A binder at this site has to satisfy two kinds of chemistry at once: strands that present hydrophobic side chains and backbone polar groups, and a neighbouring helix and loops that carry charges. The site belongs to a TIGR02450 family Trp-rich protein from Betaproteobacteria, and the binder is a nanobody (VHH).

Target sequence: MNPLNPKKLLLTKWTAVTPVAKQKHFLVSRVVQPDLPTDPIELVELEAVFSKATQIMPWRDLQDEGVWKQGWV

Starting nanobody: QLQLVESGGGLVQAGGSLRLSCTASGFSRYMGWFRQGPGKEREFVASISSRNGDTYYADSVKGRFTISRDNAKNTLYLQMNSLKSEDTAVYYCAAGIFLYTKDAESWQYWGKGTRVTVSS

A model of the two together, with the target as the first chain:
């Protein structure tokens, strides 16, 4: 498992190992900023490439290689 | 294959309370509730992380509804308080890989729903 830096996730490309509604490829469209600058970044917004639908999840979920692969593969 | 079975729906007076349950046959990262009122599309209600209990709520239910789960029973709950007539809907349990998305198609597994009717 490779560590991720949430400050560098914007515009990174990701593939869902098991596509949902034919949505396989995603782009990190936003790194959700915490209310206080001392709070850690917890959430990212992903945009499904095909549908443009957006969803929110903890950035740490991207570290689970059973669910996510880096890149559009 | 993940199976989701809802229960607890019924008829309740406005201002009343109701608790919905959803039993899951297996693990999913996120579970949640959607609802579909007459002539409307399914809309997101609330979600919870199976791992750490983090929650996300639609604005229309914040402060009135509470989502929770029992890890030992693999069961999702929705406590609905201060019910209004506009809460009348079929409520669906859902499972997926995102904490929040209002796009119903992005949720992988669905129950068959339980009907809630709020009378005035």
């Amino acid at each position: 498992m490779n560590p991720l830096n949430p400050k560098k996730l914007l515009l990174t490309k990701w593939t869902a190992v098991t596509p949902v509604a034919k949505q396989k490829h995603f782009l990190v469209s936003r790194v959700v900023q915490p209310d206080l600058p001392t709070d850690p970044i917890e959430l990212v917004e992903l945009e499904a490439v095909f549908s443009k639908a957006t969803q929110i999840m903890p950035w740490r979920d991207l570290q689970d290689e059973g669910v996510w692969k880096q890149g559009w593969v | 294959q993940l199976q989701l079975v809802e229960s607890g729906g019924g008829l309740v007076q406005a201002g009343g309370s109701l608790r919905l349950s959803c039993t899951a046959s297996g693990f999913s990262r996120y579970m949640g509730w959607f609802r579909q009122g007459p002539g409307k599309e399914r809309e997101f209600v609330a979600s919870i992380s199976s791992r750490n209990g983090d929650t996300y709520y639609a604005d229309s239910v914040k402060g009135r509804f509470t989502i929770s789960r029992d890890n030992a029973k693999n069961t999702l709950y929705l406590q609905m308080n201060s019910l209004k007539s506009e809460d009348t809907a079929v409520y669906y349990c859902a499972a997926g890989i995102f904490l929040y998305t209002k796009d119903a198609e992005s949720w992988q597994y669905w129950g068959k729903g339980t009907r809630v009717t709020v009378s005035s």

All structures and outcomes come from a model's prediction and assessment of the interface, without experimental confirmation. Numbering runs sequentially along each chain and follows no antibody scheme.

In the starting design, binder residues 97 to 101 lie along the target's strands, while binder R29 and Y30 meet target D64 and D61. This design is the current lead until a better predicted binder replaces it, and each trial makes one change to the current lead and is compared with it.

## Trial 1: position 29

Changing R to N at position 29 weakens predicted binding. The arginine forms a salt bridge with target D64, whereas the shorter, neutral asparagine only grazes D64 and V67. Binder T101 also loses its hydrogen bond to the backbone of target T54. R29 stays.

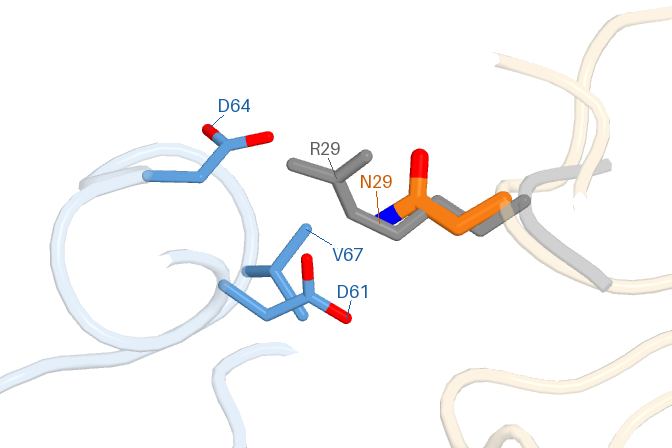
R to N at position 29, with the old side chain in gray, the new one in orange and target D61, D64 and V67 in blue. Only one of the repeated predictions is pictured each time, with dashes for its possible hydrogen bonds; the discussion ignores those that don't recur across predictions.

## Trial 2: position 100

Y to F at position 100 gives a far poorer predicted binder. Y100 rests against target I56 and shares a backbone hydrogen bond with it, but the variant cannot be placed reliably. Neither contact obviously needs the missing hydroxyl, so the loss is unexplained. Y100 is kept.

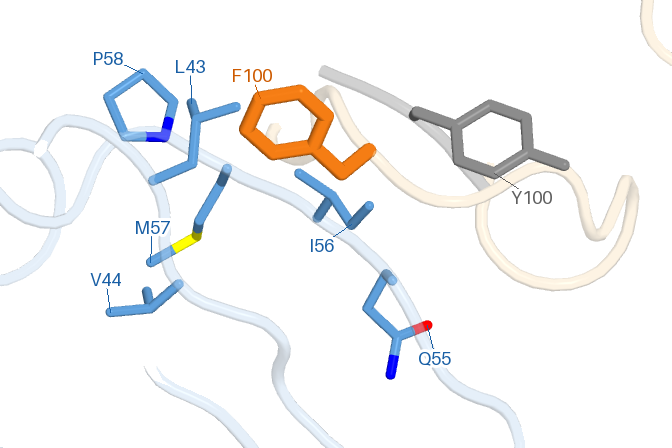
Y to F at position 100, laid onto the earlier pose, with target L43, V44 and Q55 to P58.

## Trial 3: position 106

With S to E at position 106, predicted binding is much weaker. The serine hydrogen-bonds to target Q23, and the variant has no dependable pose. A longer, charged side chain may not fit where the small hydroxyl does. The current lead stands.

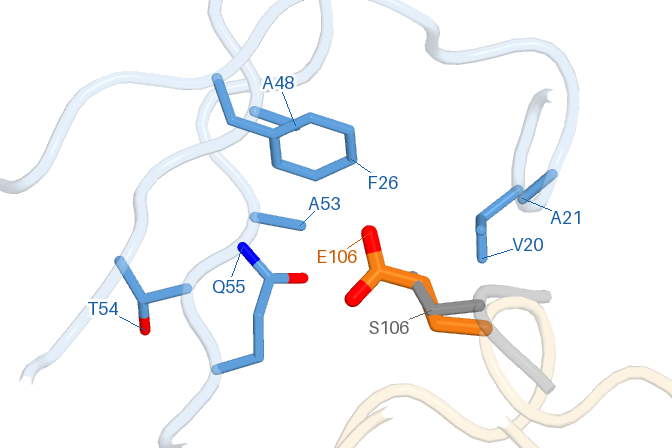
S to E at position 106, with target residues including V20, A21, F26 and Q55.

## Trial 4: position 105

E to Y at position 105 makes a poorer predicted binder and is dropped. Both side chains only brush target V20 and A21, so the contacts do not explain the difference.

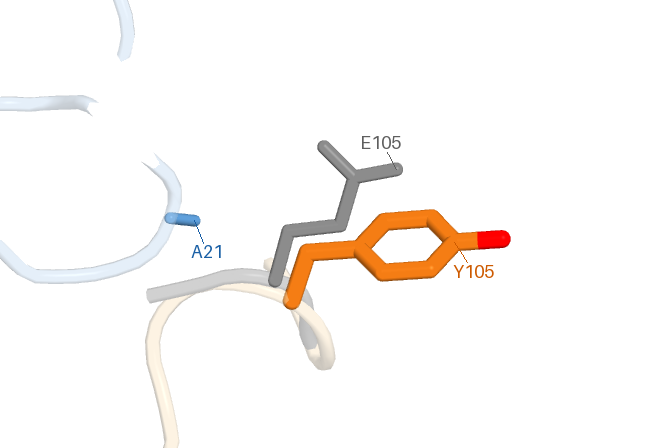
E to Y at position 105, with target A21.

## Trial 5: position 29

After R to D at position 29, predicted binding is weaker. The pose becomes uncertain, and aspartate cannot replace arginine's salt bridge to target D64. A negative charge plausibly suits this acidic patch poorly, and R29 remains.

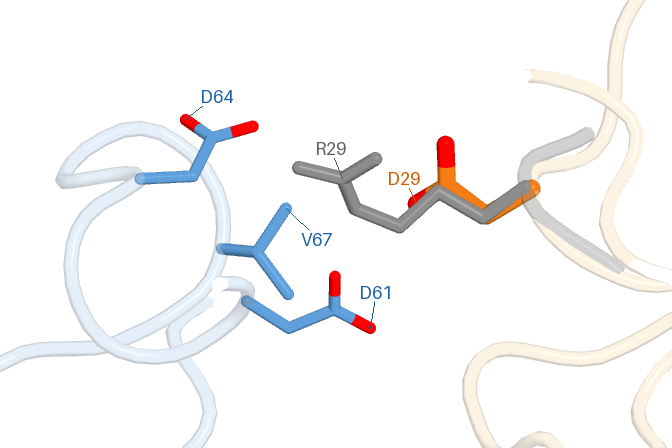
R to D at position 29, with target D61, D64 and V67.

## Trial 6: position 99

L to W at position 99 weakens predicted binding sharply. L99 pairs its backbone with that of target I56, while the variant finds no reliable placement. The bulky indole may prevent the close approach that backbone pairing requires. Leucine stays.

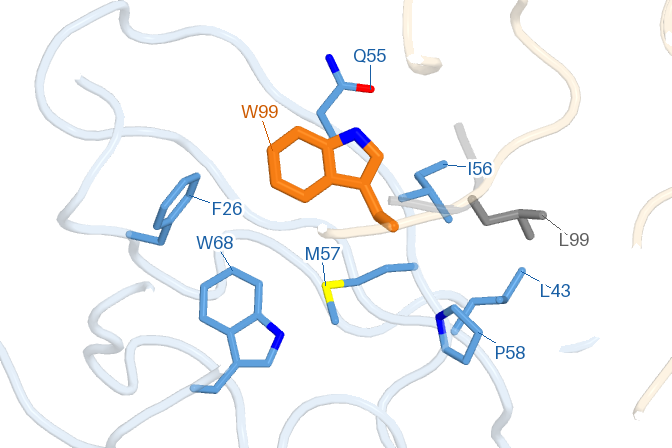
L to W at position 99, with target F26, L43, Q55 to P58 and W68.

## Trial 7: position 29

R to K at position 29 leaves predicted binding essentially unchanged. Lysine preserves the salt bridge with target D64, suggesting that either positive side chain serves. Binder D103 loses contact with target A53 at no evident cost. The current lead keeps arginine.

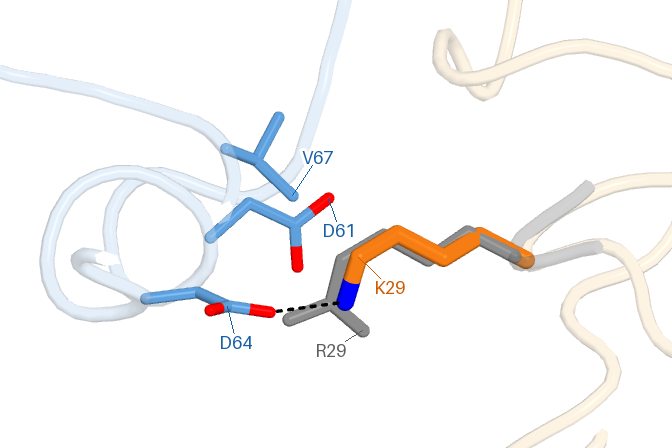
R to K at position 29, with target D61, D64 and V67.

## Trial 8: position 29

R to M at position 29 yields a much poorer predicted binder and is set aside. Methionine is long but has no charge to pair with target D64, and the pose is unresolved. All the variants here fit a preference for positive charge, though that does not explain why methionine fares worse than aspartate.

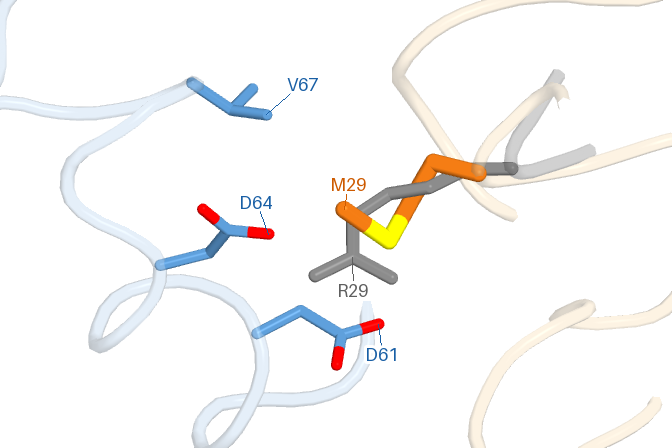
R to M at position 29, with target D61, D64 and V67.

## Trial 9: position 54

With D to S at position 54, predicted binding is stronger, and the variant becomes the current lead. The aspartate has no consistent target contact, whereas serine sits against target P58. Removing a negative charge near target E42 may allow a closer approach.

The pose also shifts. Binder N52 now touches target P58 and hydrogen-bonds to D61, binder R51 takes over from R29 in the salt bridge to target D64, and binder I97 leaves target V67 and W68. The gain may reflect this whole rearrangement.

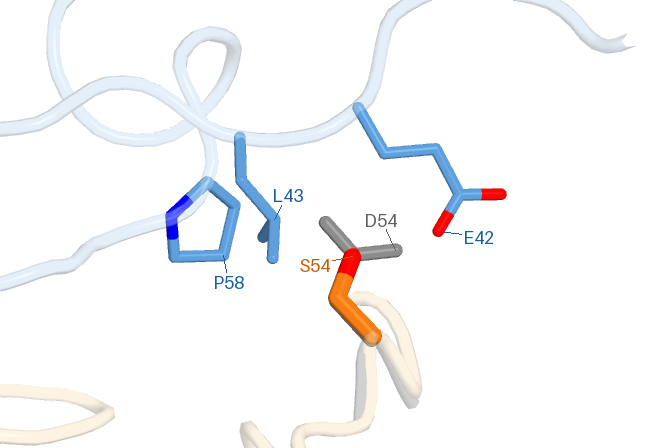
D to S at position 54, with the old binder laid onto the new pose beside target E42, L43 and P58.

## Trial 10: position 54

S to H at position 54 makes predicted binding much weaker. Histidine contacts target E42 as well as P58, but binder N52 and L99 lose their respective contacts with target P58 and L43. The salt bridge to target D64 passes from binder R51 back to R29. The larger ring seems to disturb the surrounding fit, and S54 is retained.

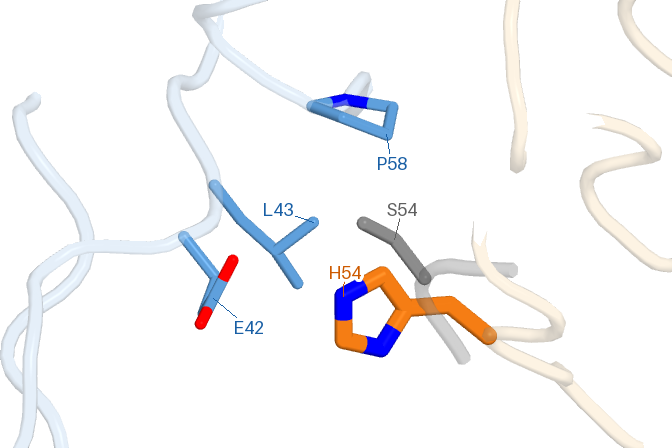
S to H at position 54, with target E42, L43 and P58.

## Trial 11: position 98

Changing F to I at position 98 produces a far poorer predicted binder. The phenyl ring nestles among target V20, F26, Q55, M57 and W68, and without it no trustworthy pose emerges. A smaller, branched side chain probably cannot fill this largely hydrophobic pocket. F98 stays.

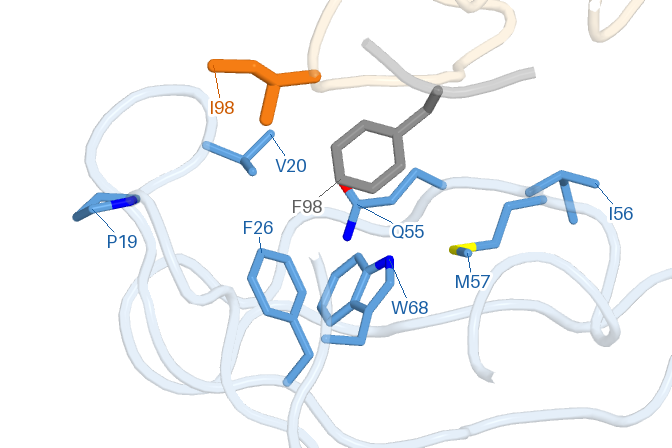
F to I at position 98, laid onto the earlier pose, with target residues including V20, F26, Q55, M57 and W68.

## Trial 12: position 52

N to W at position 52 gives a better predicted binder and is carried forward. Tryptophan keeps asparagine's contact with target P58 and its hydrogen bond to D61, and also reaches target R60. Binder S54 gains a hydrogen bond to target E42. The indole likely helps by adding surface while still offering a hydrogen bond donor.

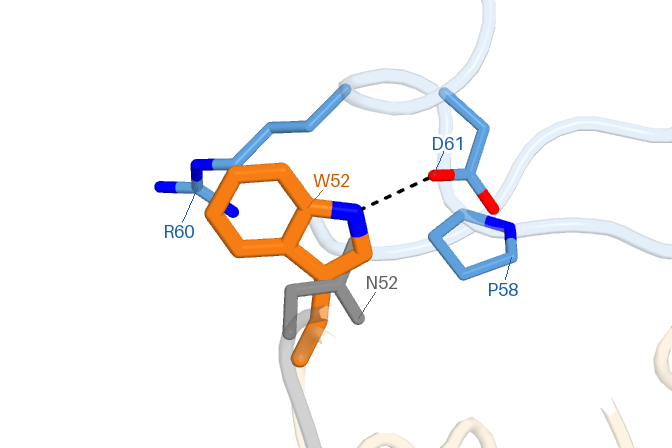
N to W at position 52, with target P58, R60 and D61.

## Trial 13: position 30

After Y to R at position 30, predicted binding is far weaker. Tyrosine lies against target P58 and hydrogen-bonds to D61, while the variant's placement is uncertain. A complementary charge apparently cannot substitute for the ring and hydroxyl, so Y30 remains.

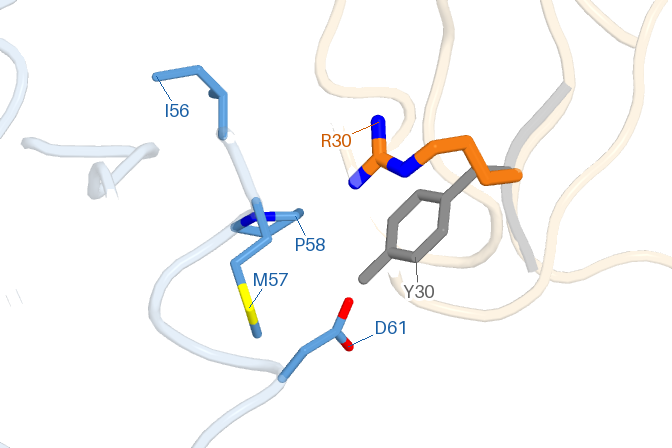
Y to R at position 30, laid onto the earlier pose, with target I56, M57, P58 and D61.

## Trial 14: position 56

Y to T at position 56 greatly weakens predicted binding and is discarded. Binder Y56 leans on target I56, and the variant lacks a reliable pose. Threonine is probably too short to cover that hydrophobic side chain.

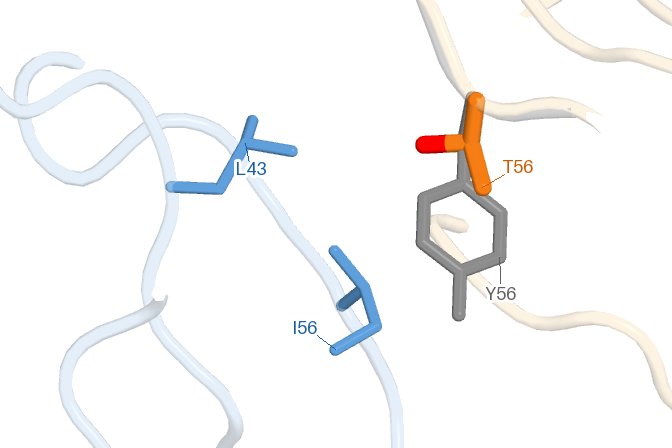
Y to T at position 56, laid onto the earlier pose, with target L43 and I56.

## Trial 15: position 30

Y to E at position 30 makes a much poorer predicted binder. Tyrosine's contacts with target P58 and D61 give way to a negative charge close to D61. Repulsion probably contributes, but arginine also fares badly, which points to a need for tyrosine's shape and hydrogen bond. The current lead holds.

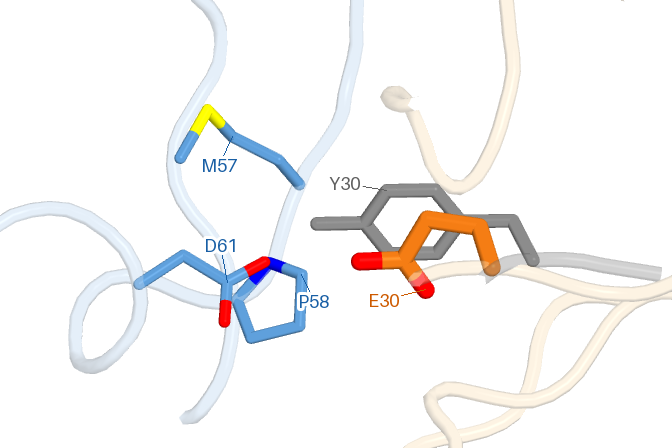
Y to E at position 30, with target M57, P58 and D61.

## Trial 16: position 97

With I to P at position 97, predicted binding is stronger, and this variant becomes the current lead. Both residues touch target V20, so the contacts do not account for the gain. Proline may stiffen the loop in a shape that suits the target.

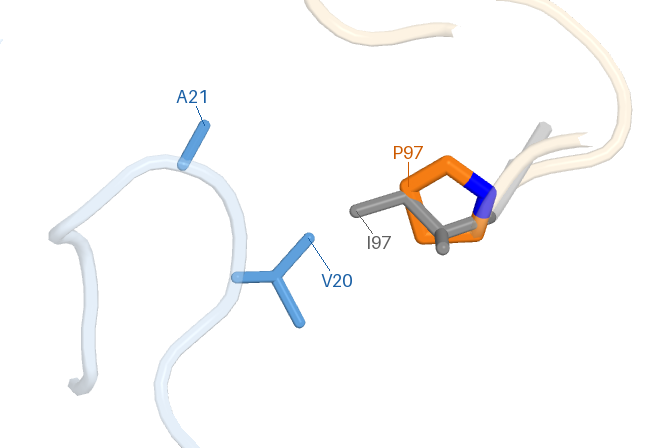
I to P at position 97, with target V20 and A21.

## Trial 17: position 98

F to V at position 98 leaves predicted binding far weaker. Of the ring's target partners, valine keeps only Q55, losing V20, F26, M57 and W68. Binder P97 also loses target V20, and new contacts from binder L99 to target I56 and M57 do not compensate. As with isoleucine, the pocket appears underfilled, and F98 is kept.

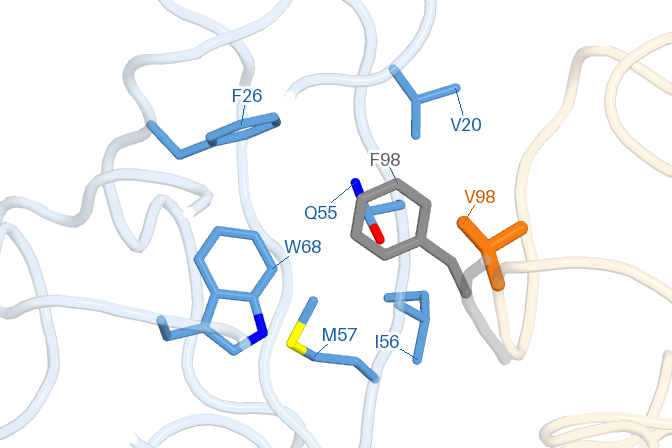
F to V at position 98, with target V20, F26, Q55, I56, M57 and W68.

## The resulting design

The best design of the series combines D to S at position 54, N to W at position 52 and I to P at position 97. It is a far better predicted binder than the start, and its interface is modelled with confidence.

Final nanobody: QLQLVESGGGLVQAGGSLRLSCTASGFSRYMGWFRQGPGKEREFVASISSRWGSTYYADSVKGRFTISRDNAKNTLYLQMNSLKSEDTAVYYCAAGPFLYTKDAESWQYWGKGTRVTVSS

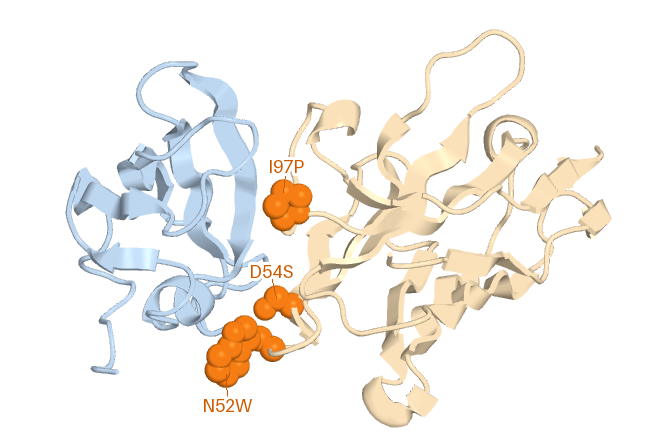
The whole final complex, with the target in pale blue, the binder in pale orange and side chains that differ from the start as orange spheres.

## What the predictions favor

Along the target's strands, the predictions favor a loop that pairs its backbone with target I56 through binder L99 and Y100 and sets the aromatic ring of F98 among target V20, F26, Q55, M57 and W68. Proline is preferred over isoleucine at binder position 97, and binder Y56 supplies further cover for target I56.

Around target P58 and D61, they favor aromatic side chains that also hydrogen-bond, as binder Y30 and W52 do, with a small, neutral serine at position 54 facing target E42. Position 29 does best with a positive charge, and binder R29 again pairs with target D64 in the final model.

The predictions disfavor smaller, branched residues at binder positions 56 and 98, bulky rings at 54 and 99, and either charge at 30. They also count against F100, Y105 and E106 in the binder, for reasons the contacts leave less clear.